Q: What surface of the target does this minibinder cover?

The target is a DUF4123 domain-containing protein from Burkholderiales: MMWTDVAALAYQPSCAFPESSQLQDNTYRHPRAGWPGRLFAALANCTHFATVRQAVMSRLPFLTLHSDVRDVVYVSWLVDAAAAQRLLPAGVVLWQRDGKTPFTVLTYRHGHFGPALLGPLRKLLPSPLQSNWRLYLDHTPAGAPAVPCVYFLKNIMDSLPHALGTRLFSDILPTHLADNMTLEVTATQARCAITPGAGSAPLLDVQADITAEHGLDADWQQLFGNWRDAVAFLACQDAAIAHVPRNGKLVFGEIDLPVDVGQVQALTALRADCGLLGQLPPLSTPFAFLVPKVAFKALSERLL

The starting binder is: MSERREITAYYRNGDPLVISYEADAEIDDVIEKAIEASRQRRLEAPESERASLSTFTDEQLAEVVEMLLRRQERR

Backbone model:
């Protein structure tokens, strides 16, 4: 495969979206017009169902999820910490240094994403693409154990059953369905893209070369010292939280994502365009890396 | 003589289950101890609290304990 217009792609501007709080708004809109899309949006946004489901499921054991995740493309920017803090609900404290904090978009391919209790039958399940957009916490909020933790701003998938399933049966993943979503990793390059159509998924366009050089630019060195420490911080997180608008609470989930930092590949971003960066203007060049493979588990979810 | 360590798992209502173990204990022994501690806590609890203490299956608790022990070794 050949890259024919890499330099031209590197200069595409960020998409401008209406100013309103798009990073905070996770209301589902379906990517295609028509009554089936209106039905899916009504289901995905139904607060009565979510309330009843939470009441029932809080009395049951959590349904543990497994996935053999592949080709995890991380892209991060340093952004103004005060601006990022304003996106977080009360009681959620952002990690920051020198007025800056990382904002990360990771995009990856699942391997048979589904309930662990299915055992070998999990191999019958599809393997969607997912993109997760997050900020990093200084510490966990009240009621949660003290672990490295992120705040989920956006979640995007390319599979309708997974988008609806995560919305109907979980509070922590307010998934948007992409109209089109791609992820391609070759021996020399990584590419990923998200287009929303008429829907609520944000725009993403990333193109990067795989490189052997483990360097940080000056802005990143001020926060992390070296490449390996930056990668470990950005990738190795033990839990996540999200805001649940229907009741104003936080939801907390524990994950097991045993990233082997020694296997991480450096990326040089040739193009890293994220349609919602207008609300979090970057203060740095993008920092990118690739985790080739990791066994993911979602182990718990509860309201705080 | 081995150092004592603790891990804490959380039920869905947020109540903690603390598991104390010796640093040289085998992982399967810590898992068995955790499962037994959870069962005993349910048996000793008032009827009104038992549902909230039943939000781990043995398999789930084993997975959580394995994860917690791996995290403990990063210290």
């Amino acid at each position: 495969m050949m890259w024919t217009d890499v330099a031209a792609l590197a200069y595409q501007p960020s998409c401008a979206f209406p100013e309103s709080s798009q990073l905070q708004d996770n209301t589902y809109r379906h990517p295609r017009a028509g009554w089936p899309g209106r039905l899916f949006a009504a289901l995905a946004n139904c607060t009565h169902f979510a309330t009843v489901r939470q009441a029932v499921m809080s009395r049951l054991p959590f349904l543990t999820l497994h996935s053999d995740v592949r080709d995890v493309v991380y892209v991060s920017w340093l952004v103004d910490a005060a601006a990022a803090q304003r996106l977080l609900p009360a009681g959620v404290v952002l990690w920051q240094r020198d007025g800056k904090t990382p904002f990360t978009v990771l995009t990856y391919r699942h391997g048979h994403f589904g309930p662990a209790l299915l055992g070998p039958l999990r191999k019958l399940l599809p393997s969607p693409l997912q993109s997760n957009w997050r900020l990093y916490l200084d510490h966990t909020p009240a009621g949660a154990p003290a672990v490295p933790c992120v705040y989920f701003l956006k979640n995007i998938m390319d599979s309708l059953p997974h988008a609806l399933g995560t919305r109907l049966f979980s509070d922590i993943l307010p998934t948007h369905l992409a109209d089109n979503m791609t992820l391609e990793v070759t021996a020399t390059q990584a590419r990923c893209a998200i287009t929303p159509g008429a829907g609520s998924a944000p725009l993403l366009d990333v193109q990067a070369d795989i490189t052997a050089e483990h360097g940080l630019d000056a802005d990143w060195q001020q926060l992390f010292g070296n490449w390996r420490d930056a990668v470990a911080f950005l990738a190795c997180q033990d839990a996540a939280i999200a805001h649940v608008p229907r009741n104003g609470k936080l939801v907390f989930g524990e994950i097991d994502l045993p990233v082997d930092v020694g296997q991480v590949q450096a990326l040089t971003a040739l193009r890293a365009d994220c349609g919602l960066l207008g609300q979090l203007p970057p203060l740095s060049t993008p920092f990118a890396f690739l985790v080739p493979k990791v066994a993911f588990k979602a182990l718990s979810e509860r309201l705080l | 003589m081995s150092e004592r360590r603790e891990i804490t798992a959380y039920y869905r209502n947020g109540d903690p289950l603390v598991i104390s173990y010796e640093a040289d204990a085998e992982i399967d022994d810590v898992i068995e101890k955790a499962i037994e501690a959870s069962r005993q806590r349910r048996l000793e609890a008032p009827e009104s609290e038992r549902a909230s203490l039943s939000t781990f299956t043995d398999e789930q608790l084993a997975e959580v304990v394995e994860m917690l022990l791996r995290r403990q070794e990063r210290r």

A: It covers the target's M57 to H66 stretch, neighbouring strands carrying E254, D256, K297 and L299, and loop residues P145 and D238. All structures and outcomes here are computed predictions, untested by experiment.

Q: The binder's R70, in helix 3, forms a salt bridge with the target's D256. Assess whether R70->S damages binding.

A: It doesn't; predicted binding improves, and this variant becomes the running best. Serine makes no steady contact, and binder R74 loses its bridge to target D238. However, binder R12 gains contacts with target S58, and binder T55 gains a backbone hydrogen bond with target F62, which may outweigh those losses.

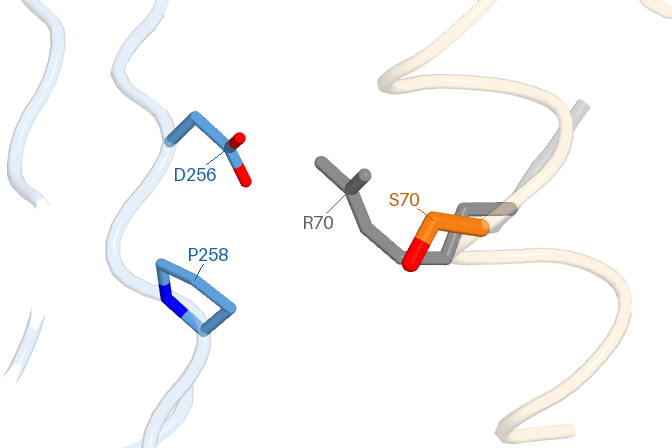
R70->S near target D256 and P258, with the old side chain gray, the new one orange and target residues blue. In every panel, a dashed line is a polar contact in that particular model; only those that persist from model to model count as bonds in the text.

Q: Y10, on the binder's first strand, rests against the target's P145. True or false: relative to the running best, Y10->L would favor binding.

A: False; it is predicted to disfavor binding strongly. Leucine still touches P145, so the contacts alone don't explain the drop. A flat aromatic ring may suit proline better.

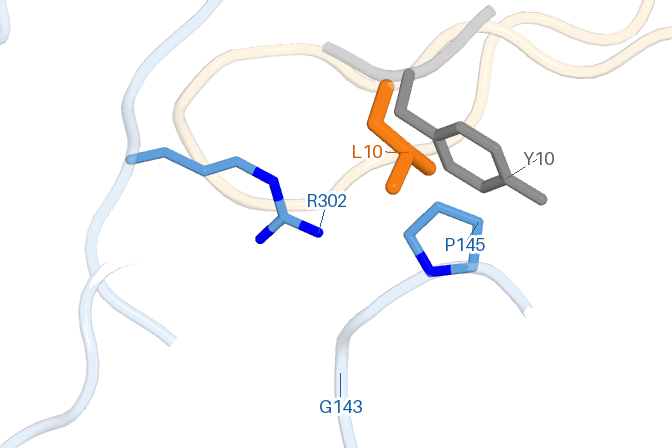
Y10->L with target G143, P145 and R302.

Q: V64, in the binder's helix 3, has no steady target contact. What's the binding outcome of V64->R?

A: A predicted improvement, which is carried forward. Arginine forms a salt bridge with the target's E254, lies against L299 and hydrogen-bonds to its backbone. Its length and charge apparently reach partners that valine cannot.

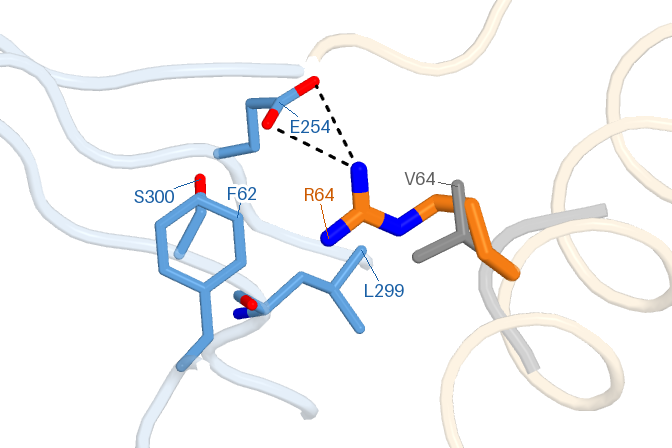
V64->R with target F62, E254, L299 and S300.

Q: The binder's R74, late in helix 3, now leans on the target's P258. Is the R74->L variant worth synthesizing if my goal is tighter binding?

A: No, it is predicted to bind much worse. Leucine finds no steady partner, and binder T55 and F56 stop packing against target F62. The change may unsettle the fit well beyond the helix end.

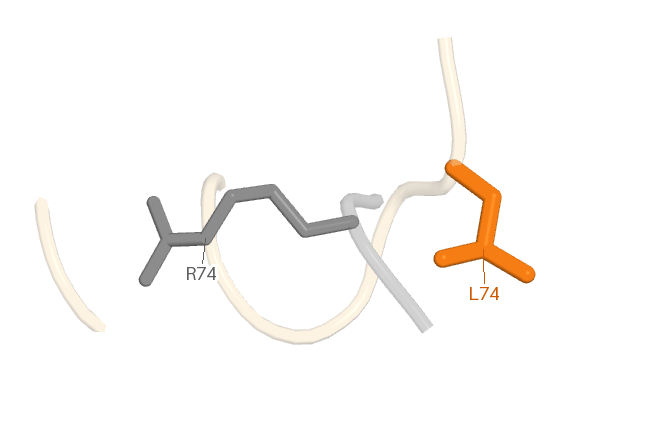
R74->L, with the old binder overlaid on the new pose and no target residue close enough to draw.

Q: Back at the binder's Y10, which sits against target P145, is Y10->M harmful or helpful?

A: Very harmful, the predictions suggest. Methionine keeps the P145 contact, but binder R12 loses its hydrogen bond to target E301, and binder T55 lets go of target F62. As with leucine, a greasy side chain seems a poor substitute for tyrosine's ring and hydroxyl.

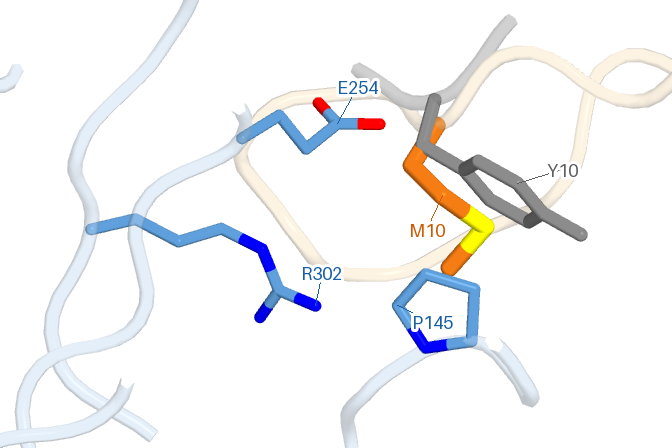
Y10->M with target P145, E254 and R302.

Q: The binder's R71, in helix 3, bridges to the target's D238 and D256 and hydrogen-bonds to the I255 backbone. What would you expect if R71->A were applied?

A: Expect weaker binding. The pose shifts, leaving alanine against target V147, while binder Y10 picks up target G143, A144 and R302. Those contacts apparently cannot replace a positive charge between the aspartates.

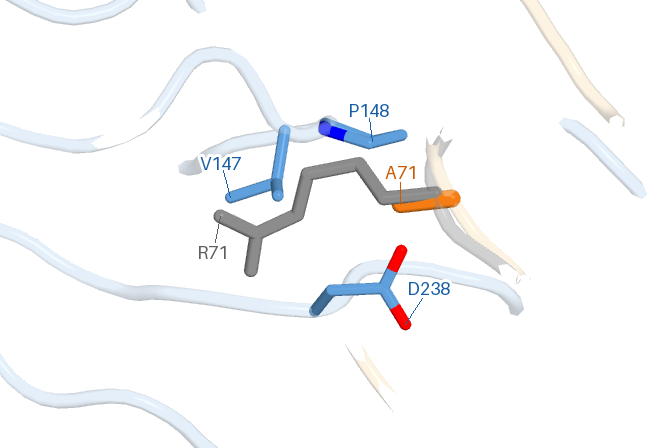
R71->A with target V147, P148 and D238, the old binder overlaid on the new pose.

Q: R12, in a binder loop, hydrogen-bonds to the backbones of target M57, S58, L60 and E301, and presses against S58 and F62. Assess whether R12->L damages binding.

A: It does; predicted binding suffers badly. Leucine contacts target R302 instead, and binder T55 and F56 lose target F62. Arginine's guanidinium group can donate hydrogen bonds in several directions, likely tying these target segments to the binder, whereas leucine's side chain donates none.

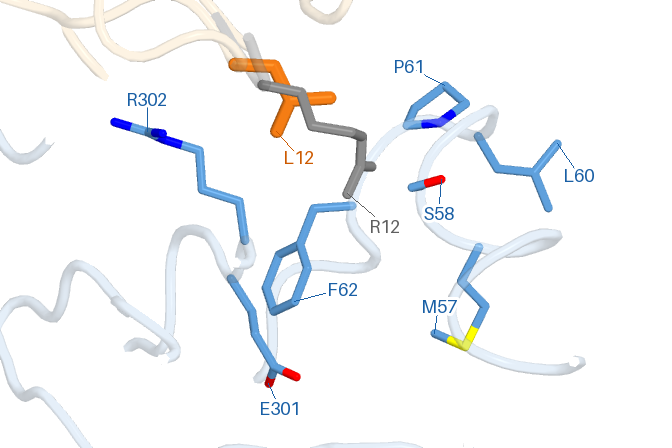
R12->L with target M57, S58, L60, P61, F62, E301 and R302.

Q: The binder's E63, in helix 3, hydrogen-bonds to target H66 and forms a salt bridge with K297. True or false: E63->D would favor binding.

A: False; the prediction is weaker binding. Aspartate keeps the charge but holds no steady contact, probably because it is a carbon too short. Binder R12 also loses its bonds to target M57 and S58.

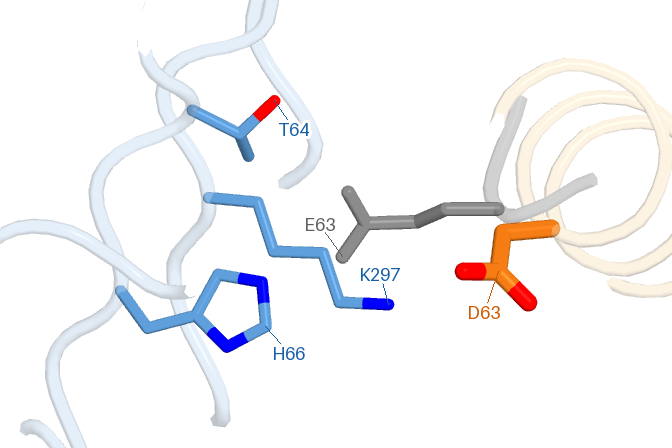
E63->D with target T64, H66 and K297.

Q: The binder's R64 pairs with target E254 and touches L299, including its backbone. What's the binding outcome of R64->K?

A: A large predicted reduction. Lysine keeps the E254 salt bridge but loses both the packing and the hydrogen bond at L299, and binder F56 comes off target F62. Charge alone seems insufficient here.

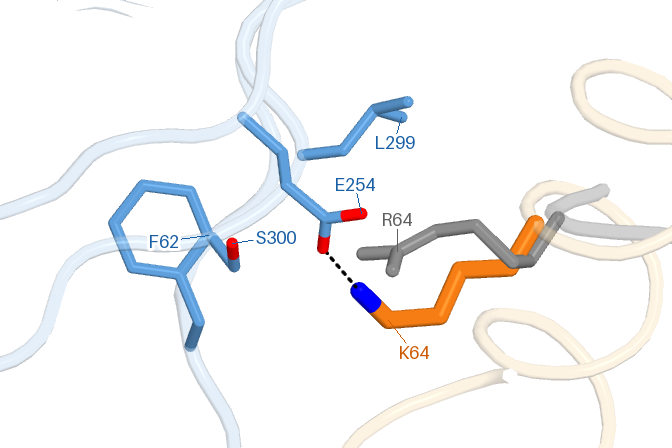
R64->K with target F62, E254, L299 and S300.

Q: The binder's R12 bonds to the target backbone at M57, S58, L60 and E301. Would R12->V be worth synthesizing for tighter binding?

A: No, its predicted binding is far worse. Valine only grazes target S58 and R302, and binder T55 and F56 again lose target F62. Like leucine, it lacks the reach and donor groups that this site appears to need.

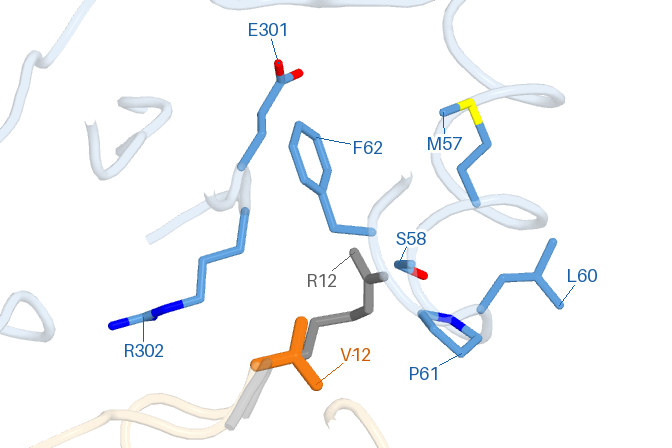
R12->V with target M57, S58, L60, P61, F62, E301 and R302.

Q: With the binder's R64 still engaging target E254 and L299, is R64->H harmful or helpful?

A: Neither, apparently; predicted binding is about level, so arginine stays. Histidine gives up the salt bridge and backbone bond but still lies against L299, which binder E63 now touches too. Binder R71 trades its bridge with target D256 for a backbone bond to D238. Since valine and lysine both miss L299 and fare worse than arginine, covering it with a flat group may matter more than charge.

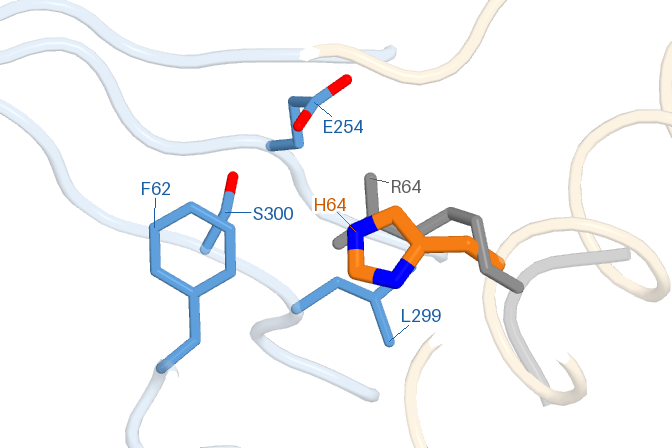
R64->H with target F62, E254, L299 and S300.

Q: What would you expect from R74->K, where the binder's arginine rests on target P258?

A: Expect much weaker binding. Lysine makes no steady contact, and binder T55 moves from target F62 to R59 and L60. Neither leucine's greasiness nor lysine's charge stands in for arginine, perhaps because its long, flat-tipped side chain fits the proline better.

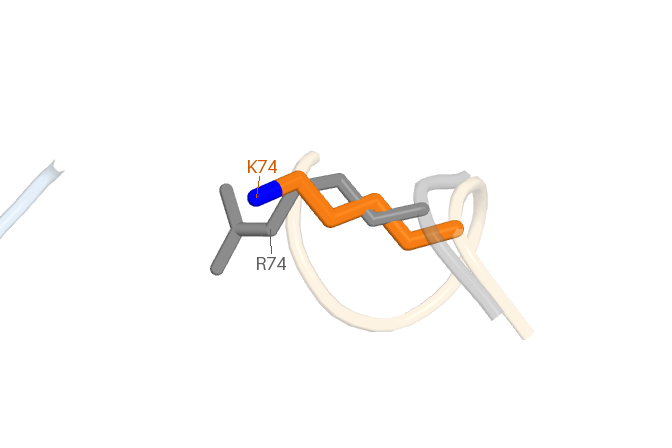
R74->K, with the old binder overlaid on the new pose and no target residue near enough to show.

Q: The binder's R71 reaches target D238, D256 and the I255 backbone. Assess whether R71->M damages binding.

A: It does; predicted binding falls sharply. The model cannot place this variant with confidence, so no new contacts can be trusted. Methionine is long but uncharged, which, together with the alanine result, suggests that this acidic patch needs a positive partner.

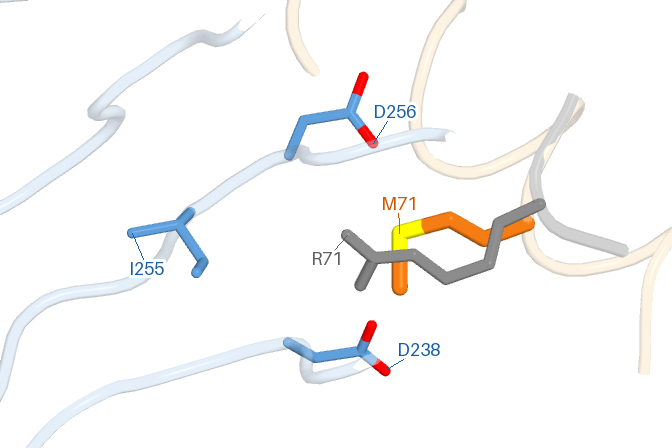
R71->M laid onto the earlier design's pose, with target D238, I255 and D256.

Q: Q60, in the binder's helix 3, hydrogen-bonds to the backbone of target F62. True or false: Q60->D would favor binding.

A: False; it is predicted to weaken binding greatly. Aspartate has no steady contact, binder R12 loses target S58, and binder T55 loses its backbone bond to F62. The shorter, charged side chain probably cannot replace glutamine's amide, which can donate a hydrogen bond.

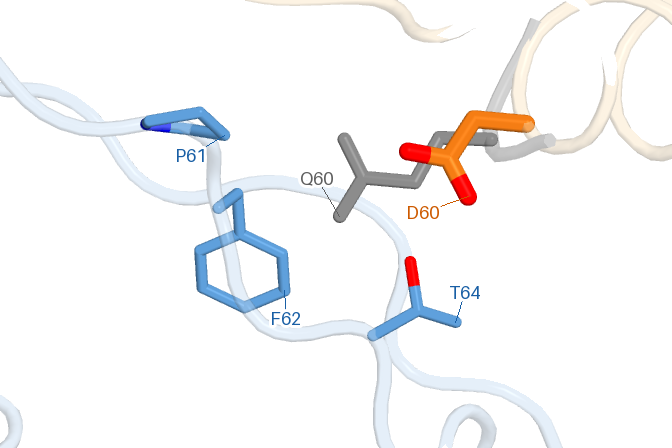
Q60->D with target P61, F62 and T64.

Q: T55, in a binder loop, sits against target F62 and shares a backbone-to-backbone hydrogen bond with it. What's the binding outcome of T55->S?

A: An improvement in the prediction, making this the running best. Serine keeps both interactions, so the contacts don't explain the gain. Dropping the methyl group may let the loop settle more comfortably.

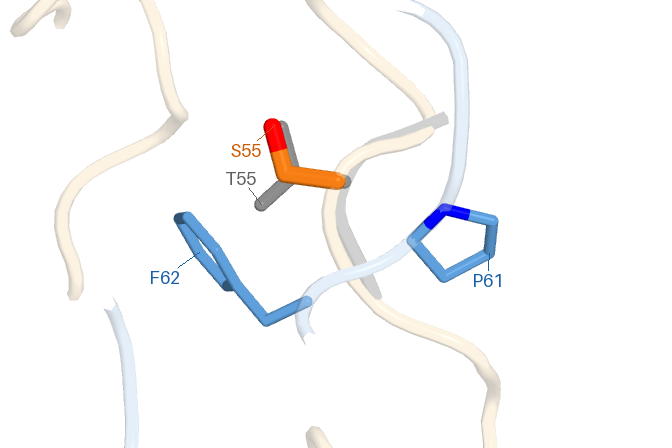
T55->S with target P61 and F62.

Q: Which design is best overall?

A: The one carrying T55->S/V64->R/R70->S, which is predicted to bind far better than the start and has a confidently modelled interface.

Its sequence is: MSERREITAYYRNGDPLVISYEADAEIDDVIEKAIEASRQRRLEAPESERASLSSFTDEQLAERVEMLLSRQERR

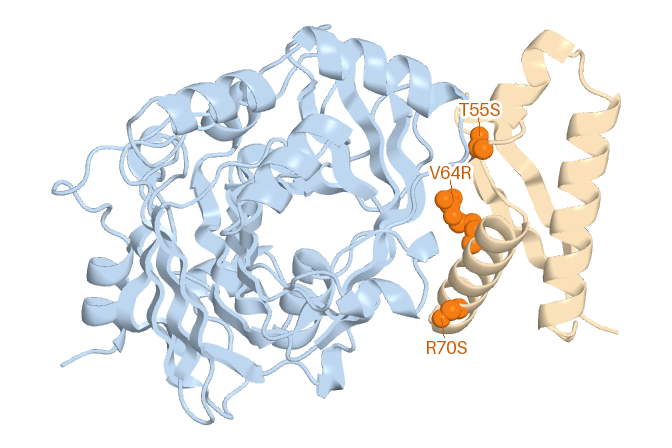
The final complex, with the target pale blue, the binder pale orange and the changed side chains as orange spheres.

Q: What does this target want from a binder?

A: The predictions favor a close fit around the target's M57 to F62 stretch. The binder supplies arginine at 12 and glutamine at 60 for backbone hydrogen bonds, with serine at 55 and phenylalanine at 56 against target F62. Many weaker variants loosen this region, even from a distance.

Along binder helix 3, the predictions favor glutamate at 63 for target H66 and K297, arginine or histidine at 64 over target L299, and arginine at 71 for target D238 and D256. They also prefer tyrosine at binder position 10, beside target P145, and arginine at 74, although the final model shows no steady contact there. Serine beats arginine at 70, so not every salt bridge is worth keeping.

They argue against aliphatic replacements at binder positions 10, 12, 71 and 74, shortening to aspartate at 60 or 63, and treating lysine as equivalent to arginine at 64 or 74.